The binder, an antibody Fv, covered a face of a bacterial ubiquitin Mut7-C domain-containing protein. On this surface, β-strands presented a patch of phenylalanine and isoleucine side chains, bordered by lysine, arginine and glycine-rich loops.

Target sequence: MKLTVKCFATLMPLTPPGGSLEFHGTDVCDLLRQLSIPESEARIIFVNGIGVEKDALLHDGDRVGIFPPVGGG

Starting design: VH: EVQLVESGGGLVQPGGSLRLSCAASGFTFDVYVTHWVRQAPGQGLEWVAYIFLKVGLTSYADSVKGRFTISADTSKNTAYLQMNSLRAEDTAVYYCARADFGGPDKGRWGAMEYWGQGTLVTVSS VL: DIQMTQSPSSLSASVGDRVTITCRASQSIGNRLAWYQQKPGKAPKLLIYSASTLQSGVPSRFSGSRSGTDFTLTISSLQPEDFATYYCQQYLDVLYPATFGQGTKVEIK

Predicted starting complex, target first:
């Protein structure tokens, strides 16, 4: 399946080139593994503008954002 | 219809306090940033603060640090700006603006796509 | 912080003129640059995002471009309704405070 992916803050360099990814798994955990992002470094994941848990299923065309642990003010 | 509506502006003496509200409606995304942006009479836009509640991040302009606090109540779809120790230079129209994340064009993620009408704060003796 | 230097501060032009407004970022922001239009007594309105992509409903006479850290807003043929003040703004990442250029007031001769 094809996903749109953007990683934020300290994870920005791990964003797929062009923001597109051919994804071979089923859920967010599989996506993090494919991107080589440790689960402890992914605090908030959102799919199509909605925050999700790491066991959320992914579907073709999903738009995924990944944020690391960041300090709040 | 998506909307942002500011309220809570008014006349206040120097050293006083006000709380502004930004009520959001018609939005479907729960990952977003709310900004406060102010404009003094005849002047340009000045960013004041943001809250990214989902990530637990807030930020403030140097001119308001220690005096202003931004917060949000997701159950009411409302963000707040608590303004303490107000000064004459805080006189401005205060806008809330919202940046959604996750729309079909990722180039727009983080841009201030939505704005309220503004609320006037006047700090005068 | 990322500083946005906008020029000119104001300009006067006639209907039909080509108008160019520039903005320079103090460091690399990629394409994460937006342009806003503000008319007197109104809130700003998003015109352009990603440096060059028009927001829905924005007339095609508006365009944006980037060369490194220099960004340009162009109005190809100025219309009476384009009398307004224009602002650039960077939105590189949540780690950077949002910053606006100083604004450019466009006056119709």
């Amino acid at each position: 399946m094809k996903l749109t992916v953007k990683c934020f803050a300290t994870l920005m360099p791990l964003t797929p080139p062009g923001g597109s990814l051919e994804f071979h798994g089923t859920d967010v955990c599989d996506l993090l593994r494919q991107l080589s992002i440790p689960e402890s470094e992914a605090r908030i994941i959102f799919v199509n503008g909605i925050g999700v848990e790491k066991d959320a299923l992914l579907h073709d065309g999903d738009r995924v954002g990944i944020f690391p642990p960041v300090g709040g003010g | 219809e998506v909307q942002l509506v500011e309220s809570g502006g008014g006349l206040v003496q120097p050293g006083g306090s006000l709380r502004l509200s930004c009520a959001a409606s018609g939005f479907t995304f729960d990952v977003y940033v709310t900004h406060w942006v102010r404009q003094a009479p005849g002047q340009g836009l000045e960013w004041v603060a943001y809250i990214f509640l989902k990530v637990g991040l807030t930020s403030y302009a140097d001119s308001v640090k220690g005096r202003f606090t931004i917060s949000a109540d997701t159950s009411k779809n409302t963000a707040y700006l608590q303004m303490n120790s107000l000064r004459a230079e805080d006189t401005a129209v205060y806008y809330c603006a919202r940046a959604d994340f996750g729309g079909p064009d990722k180039g727009r993620w983080g841009a201030m796509e939505y704005w309220g009408q503004g609320t006037l704060v006047t700090v005068s003796s | 912080d990322i500083q946005m230097t906008q020029s000119p501060s104001s300009l006067s032009a006639s209907v039909g003129d080509r108008v160019t407004i520039t903005c320079r970022a103090s460091q690399s922001i990629g394409n994460r640059l937006a342009w806003y239009q503000q008319k007197p007594g109104k809130a700003p309105k998003l015109l352009i995002y990603s440096a060059s992509t028009l927001q829905s409903g924005v007339p095609s006479r508006f365009s944006g471009s980037r060369s490194g850290t220099d960004f340009t807003l162009t109005i190809s043929s100025l219309q009476p309704e384009d009398f307004a003040t224009y602002y650039c703004q960077q939105y590189l990442d949540v780690l950077y405070p949002a910053t606006f250029g100083q604004g450019t007031k466009v006056e119709i001769k």

All structures and binding outcomes here were computational estimates, and none was measured. Residues are numbered sequentially along each chain, not by an antibody convention. Each variant was made from, and compared with, the working design, meaning the best one so far.

## Variant 1: heavy-chain position 57

Heavy-chain L57E decreased predicted affinity. Leu57, in CDR-H2, had rested against target Val70, and a carboxylate was probably a poor partner for that nonpolar side chain. The variant could not be placed reliably, so its own contacts were unknown. The starting design was kept.

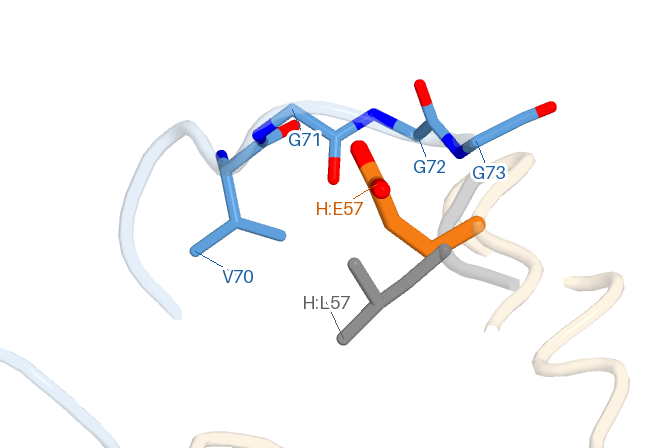
Heavy-chain L57E overlaid on the earlier pose near target Val70 and Gly71 to Gly73, with the old side chain gray, the new one orange and the target blue. Only one of the repeated predictions is pictured each time, with dashes for its possible hydrogen bonds; the text counts only contacts that most of the models share.

## Variant 2: CDR-H2 and CDR-H3

With heavy-chain G56S+L57R+W109S, predicted affinity fell. Trp109 had spanned target Lys6, Phe8, Phe46, Arg63 and Val64, a surface far too broad for serine to cover. That was a plausible cause, but Leu57 beside target Val70 and Gly56 near the target's glycine tail changed too, and no dependable pose emerged.

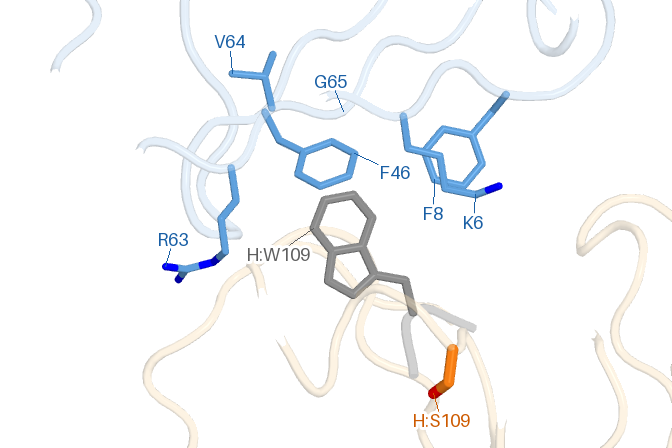
Heavy-chain W109S overlaid on the earlier pose, with target Lys6, Phe8, Phe46 and Arg63.

## Variant 3: light-chain position 96

Light-chain Y96F lowered predicted affinity. The mutation removed only a hydroxyl from a CDR-L3 residue with no persistent target contact, and the variant's placement was uncertain. The contacts did not explain this result.

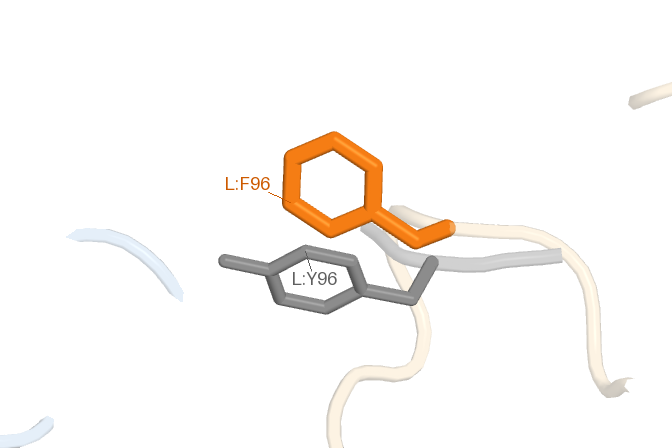
Light-chain Y96F overlaid on the earlier pose, with no target residue close enough to draw.

## Variant 4: heavy-chain position 102

Predicted affinity decreased with heavy-chain G102Y. The backbone of Gly102, in CDR-H3, had hydrogen-bonded to target Arg63. Glycine fits tight spaces and unusual backbone angles, so adding a side chain may have crowded or reshaped the loop, although no trustworthy pose confirmed this.

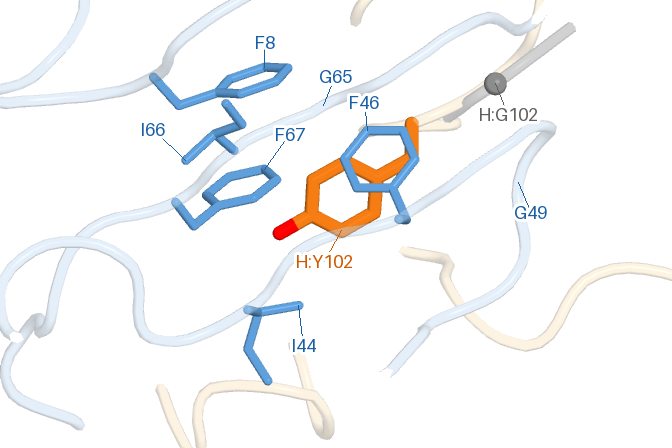
Heavy-chain G102Y overlaid on the earlier pose, among target Phe8, Ile44, Phe46 and Phe67.

## Variant 5: CDR-H1 and CDR-H2

Heavy-chain F29L+G56V also reduced predicted affinity. Phe29 had lain against target Asn48 and Gly49, while Gly56 had just grazed target Gly71 and Gly73. A branched valine might have strained CDR-H2, but the pose was unresolved and neither mutation was tested alone.

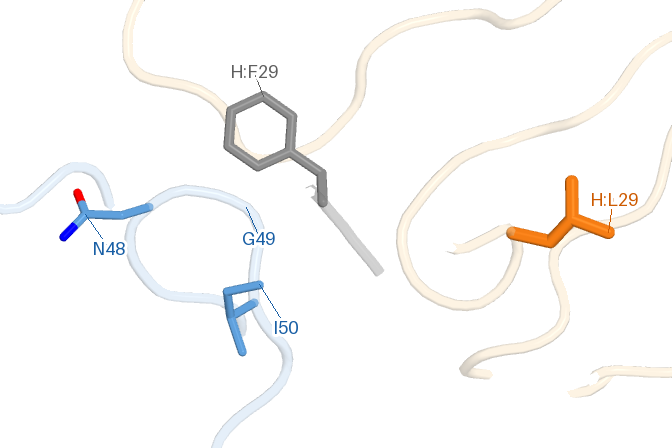
Heavy-chain F29L overlaid on the earlier pose, beside target Asn48, Gly49 and Ile50.

## Variant 6: heavy-chain position 30

Heavy-chain D30A brought a decrease in predicted affinity. Asp30, in CDR-H1, had formed a backbone-to-backbone hydrogen bond with target Gly49, touched Ile50, and hydrogen-bonded through its side chain to the Gly51 backbone. Alanine cannot make that last bond, which likely helped to anchor the loop. The variant gave no reliable pose.

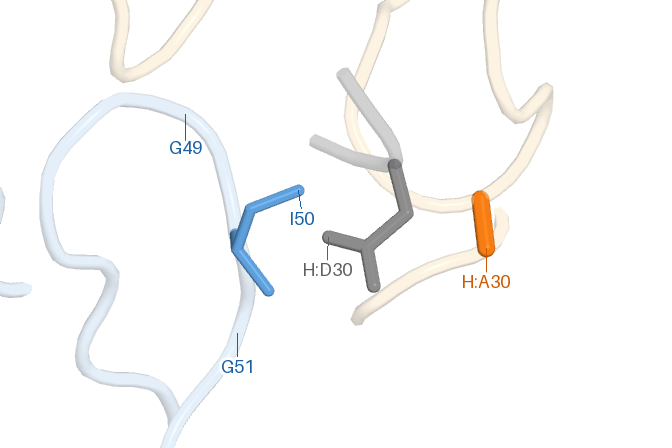
Heavy-chain D30A overlaid on the earlier pose, next to target Gly49, Ile50 and Gly51.

## Variant 7: CDR-H2 and CDR-L3

Heavy-chain F52P + light-chain D93E weakened predicted affinity. Phe52 had met target Phe67, and Asp93 had hydrogen-bonded to the target Ala9 backbone while touching Met12. Proline removed an aromatic ring and glutamate lengthened the acid's reach. Either could have mattered, and the modelled complex was too uncertain to tell.

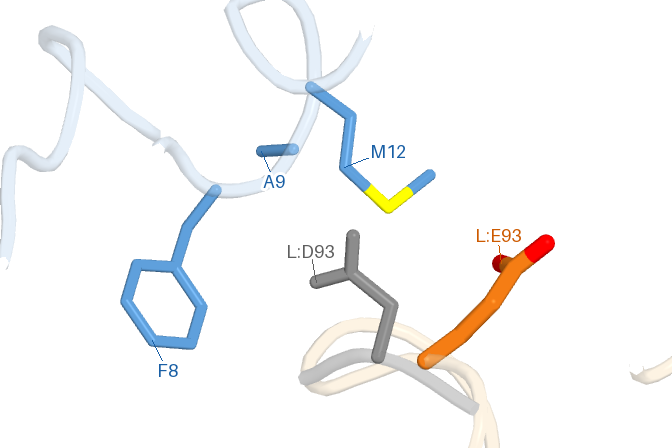
Light-chain D93E overlaid on the earlier pose, near target Phe8, Ala9 and Met12.

## Variant 8: heavy-chain positions 31 and 57

For heavy-chain V31L+L57I, predicted affinity went down. Val31 had nestled against target Phe46, Gly49 and Ile50, with a backbone hydrogen bond to Gly49, and Leu57 had covered target Val70. Both replacements stayed hydrophobic, which suggested that shape mattered at one site or both. Their new contacts could not be established.

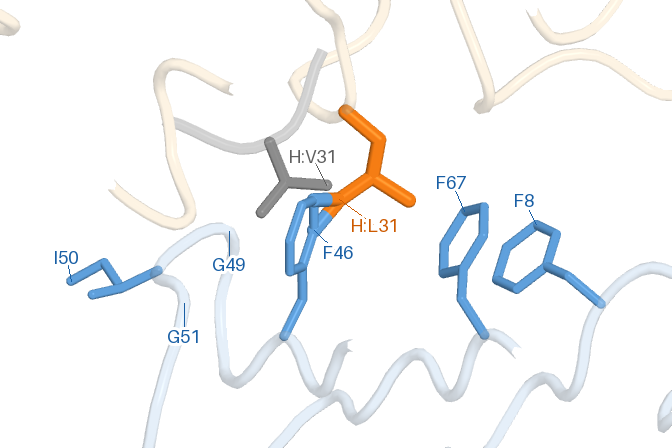
Heavy-chain V31L beside target Phe46, Gly49, Ile50 and Phe67.

## Variant 9: three heavy-chain loops

Heavy-chain V31N+G56L+G102D decreased predicted affinity. It replaced the nonpolar Val31 beside target Phe46 with a polar amide and added side chains to two glycines. An aspartate might seem a good partner for target Arg63, but Gly102 had bonded to that arginine through its backbone. With no credible pose, the causes stayed entangled.

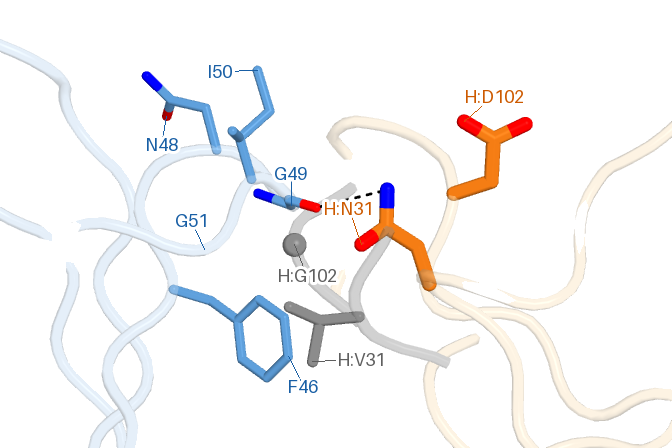
Heavy-chain V31N and G102D, with target Phe46 and Asn48 to Gly51.

## Variant 10: CDR-H1, CDR-H3 and CDR-L3

Predicted affinity dropped with heavy-chain F29Q+K106Q + light-chain V94D. Phe29 had contacted target Asn48 and Gly49, Lys106 had touched target Thr4, and Val94 had brushed target Phe67. A charge beside that aromatic ring may have been costly, but the mutations were not separated and the binder's position was unclear.

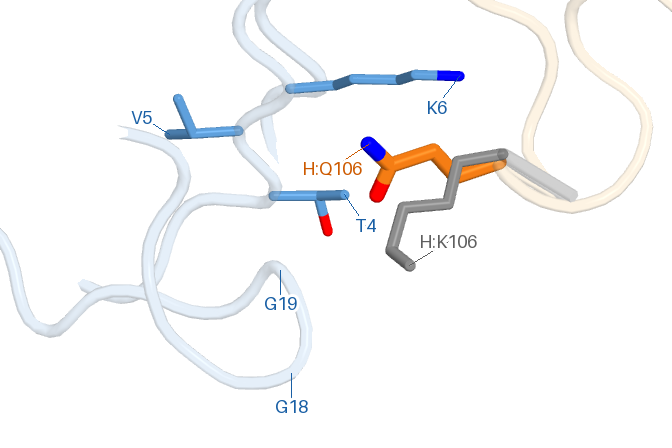
Heavy-chain K106Q near target Thr4, Val5, Lys6 and Gly19.

## Variant 11: heavy-chain positions 56, 57 and 103

Heavy-chain G56R+L57S+G103S led to lower predicted affinity. It put a bulky residue near the target's glycine tail, removed the leucine against target Val70, and altered Gly103, whose backbone also hydrogen-bonded to target Arg63. Lost nonpolar contact or a disturbed loop could account for this, though no well-defined pose was obtained.

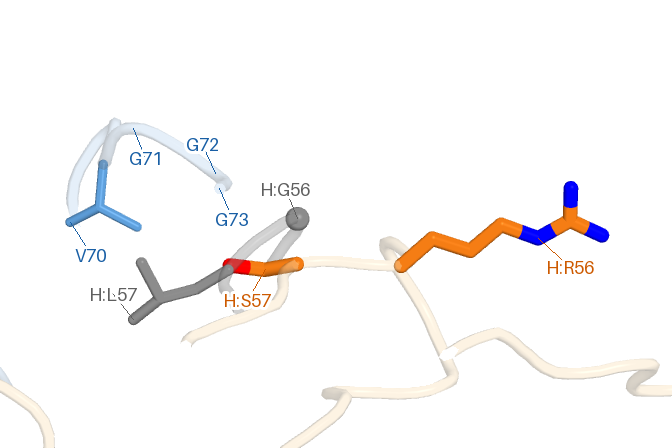
Heavy-chain L57S and G56R overlaid on the earlier pose, by target Val70 and Gly71 to Gly73.

## Variant 12: heavy-chain positions 29, 101 and 104

With heavy-chain F29V+F101S+P104S, predicted affinity declined. Phe101 had sat against target Phe8 and Phe46, and serine would probably leave those rings less covered. Phe29 by target Gly49 and Pro104 at the fringe of target Arg63 changed as well, so this remained an inference, with no firm pose to check.

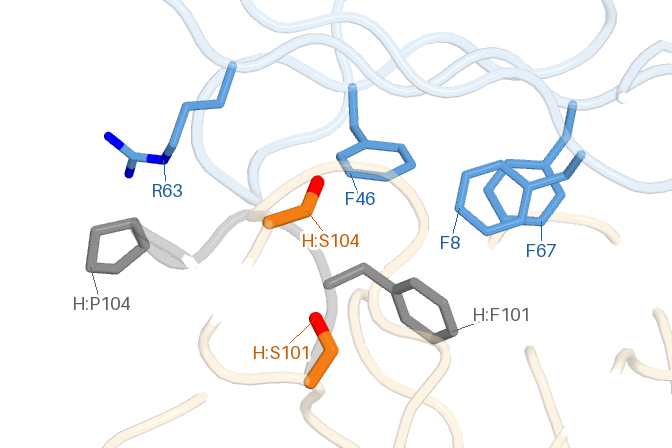
Heavy-chain F101S and P104S overlaid on the earlier pose, with target Phe8, Phe46, Arg63 and Phe67.

## Variant 13: heavy-chain positions 52 and 54

Heavy-chain F52E+K54Y reduced predicted affinity. Glutamate replaced the ring that had met target Phe67, probably a poor match for this nonpolar spot. Lys54 had only skimmed target Ile44 and Gly51, and the tyrosine's effect was unknown because the variant could not be positioned reliably. The starting design remained the working design.

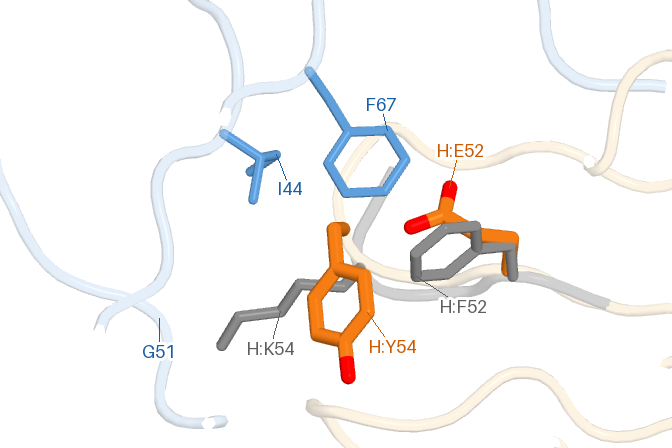
Heavy-chain K54Y and F52E overlaid on the earlier pose, near target Ile44, Gly51 and Phe67.

## Variant 14: CDR-H1, CDR-H3 and CDR-L1

Heavy-chain F29S+K106I + light-chain R32Y increased predicted affinity. Arg32 had held a positive charge close to target Lys6, and Tyr32 kept the contact without the repulsion. Ile106 retained the contact with target Thr4 and also reached Lys6. Ser29 lost target Asn48 and only grazed Gly49, so a large ring there was evidently dispensable in this combination.

Less positive charge and more nonpolar contact around Lys6 offered a likely explanation, although no mutation was isolated. All three entered the working design.

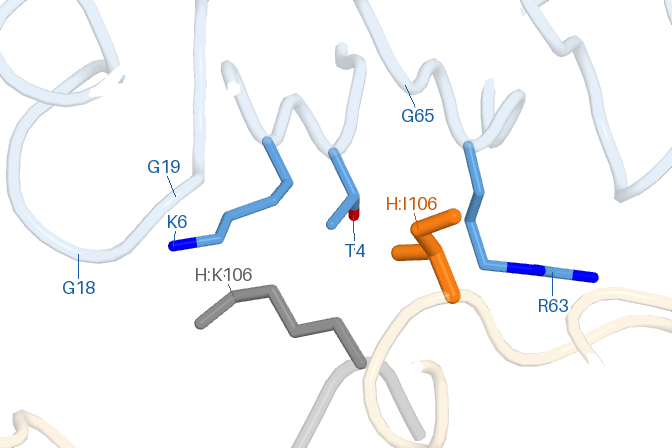
Heavy-chain K106I with target Thr4, Lys6, Gly19 and Arg63.

## Variant 15: heavy-chain positions 55 and 107

Predicted affinity rose with heavy-chain V55L+G107D. Val55 had touched target Ile44, Phe67 and Val70, whereas the longer Leu55 kept the first two and reached Arg43 in place of Val70. Heavy-chain Lys54 also settled against target Ile44, and Ser29 against Gly49.

Position 107 had no lasting target contact before or after. Closer CDR-H2 packing, or an added acid in the loop facing target Lys6 and Arg63, might have helped. Both mutations were carried forward.

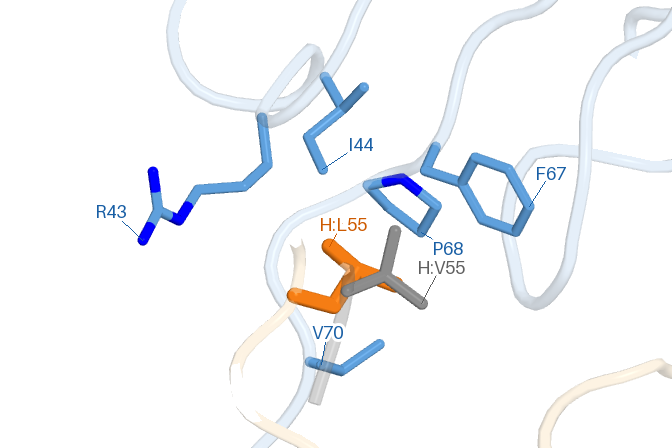
Heavy-chain V55L among target Arg43, Ile44, Phe67, Pro68 and Val70.

## Variant 16: heavy-chain positions 30 and 101

Heavy-chain D30F+F101W caused a large decrease in predicted affinity. Like alanine earlier, phenylalanine could not supply the Asp30 side-chain hydrogen bond to target Gly51. Phe101 by then contacted target Phe8, Phe46 and Phe67, where tryptophan may have been too bulky. No convincing pose separated these possibilities, and both mutations were dropped.

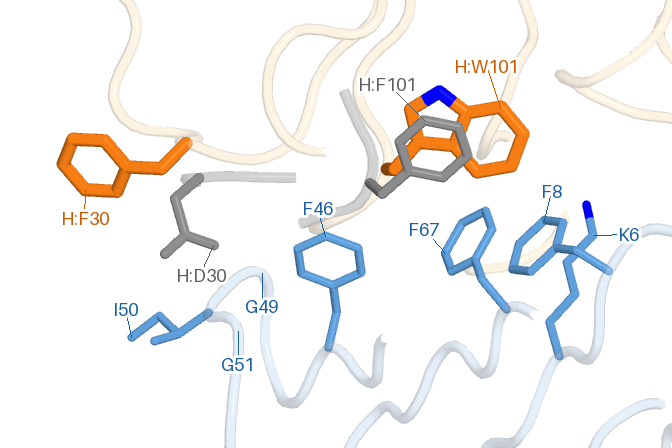
Heavy-chain F101W and D30F, with target Phe8, Phe46, Phe67 and Gly49 to Gly51.

## Variant 17: heavy-chain position 110

Heavy-chain G110L left predicted affinity essentially unchanged. Gly110 had made no regular contact, and Leu110 reached target Phe8, but heavy-chain Asp30 lost its contact with target Ile50. The gain and loss may have offset each other. The working design kept its glycine.

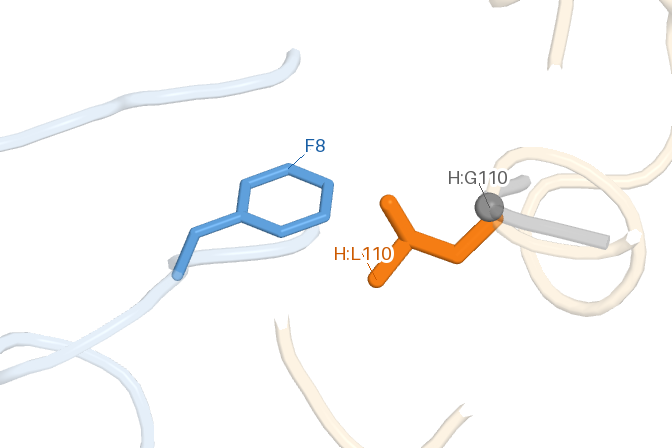
Heavy-chain G110L beside target Phe8.

## Variant 18: heavy-chain position 108

With heavy-chain R108E, predicted affinity increased. Neither arginine nor glutamate touched the target consistently, so direct contacts did not explain the gain. The charge reversal may have suited CDR-H3 better to the basic patch around target Lys6 and Arg63, or influenced the loop's shape. The mutation was retained.

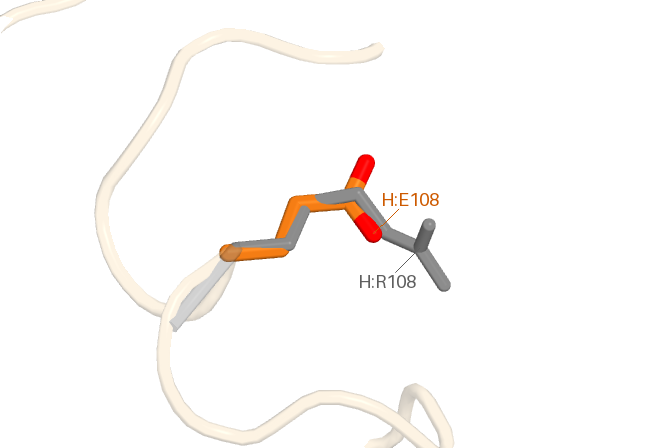
Heavy-chain R108E, with no target residue close enough to draw.

## The final design

Variant 18 was the best overall, carrying heavy-chain F29S+V55L+K106I+G107D+R108E and light-chain R32Y. Its predicted affinity was far higher than at the start, and its interface was modelled with moderate confidence.

Final design: VH: EVQLVESGGGLVQPGGSLRLSCAASGFTSDVYVTHWVRQAPGQGLEWVAYIFLKLGLTSYADSVKGRFTISADTSKNTAYLQMNSLRAEDTAVYYCARADFGGPDIDEWGAMEYWGQGTLVTVSS VL: DIQMTQSPSSLSASVGDRVTITCRASQSIGNYLAWYQQKPGKAPKLLIYSASTLQSGVPSRFSGSRSGTDFTLTISSLQPEDFATYYCQQYLDVLYPATFGQGTKVEIK

In this model, heavy-chain Ser29 hydrogen-bonded to the target Gly49 backbone, the heavy-chain Ile106 backbone bonded to target Lys6, and heavy-chain Leu55 touched target Val70 as well. Light-chain Val94 and Leu95 lay against target Phe67, while light-chain Asp93 no longer showed its original contacts.

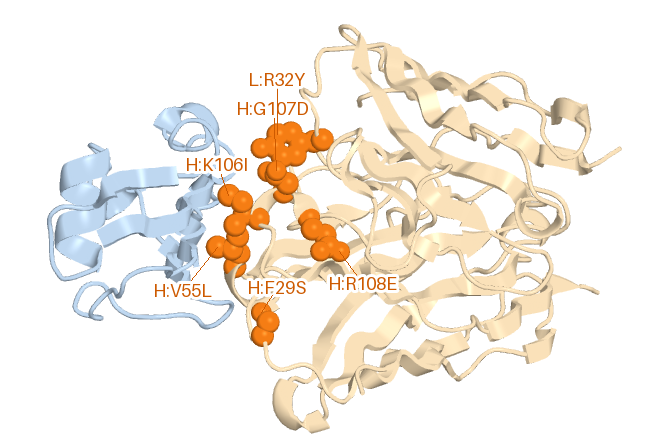
The whole final complex, with the target pale blue, the binder pale orange and the side chains that differ from the start as orange spheres.

## What the predictions favored for this target

The predictions favored close-fitting nonpolar cover of the target's hydrophobic patch. Heavy-chain Phe101, Trp109 and Val31 converged on target Phe46, with the two aromatics also covering Phe8. Heavy-chain Phe52, Leu55 and Leu57 lined target Ile44, Phe67 and Val70. Variants that put polar residues at 31, 52, 57, 101 or 109 fared worse, though mostly as combinations, and extra hydrophobic bulk was no guarantee of a gain.

At the edges, the models favored hydrogen bonds involving backbone: heavy-chain Asp30 with the target's Gly49 to Gly51 loop, and heavy-chain Gly102 and Gly103 with target Arg63. Single mutations supported keeping heavy-chain Asp30, Leu57 and Gly102, along with light-chain Tyr96, whose role was unexplained.

Around target Lys6, the favored designs had neutral side chains in direct contact, heavy-chain Ile106 and light-chain Tyr32, and acids at the noncontacting heavy-chain positions 107 and 108. Overall, the predictions argued against positive charge facing Lys6, charged groups against the hydrophobic patch, and side chains added to the glycines that engaged Arg63.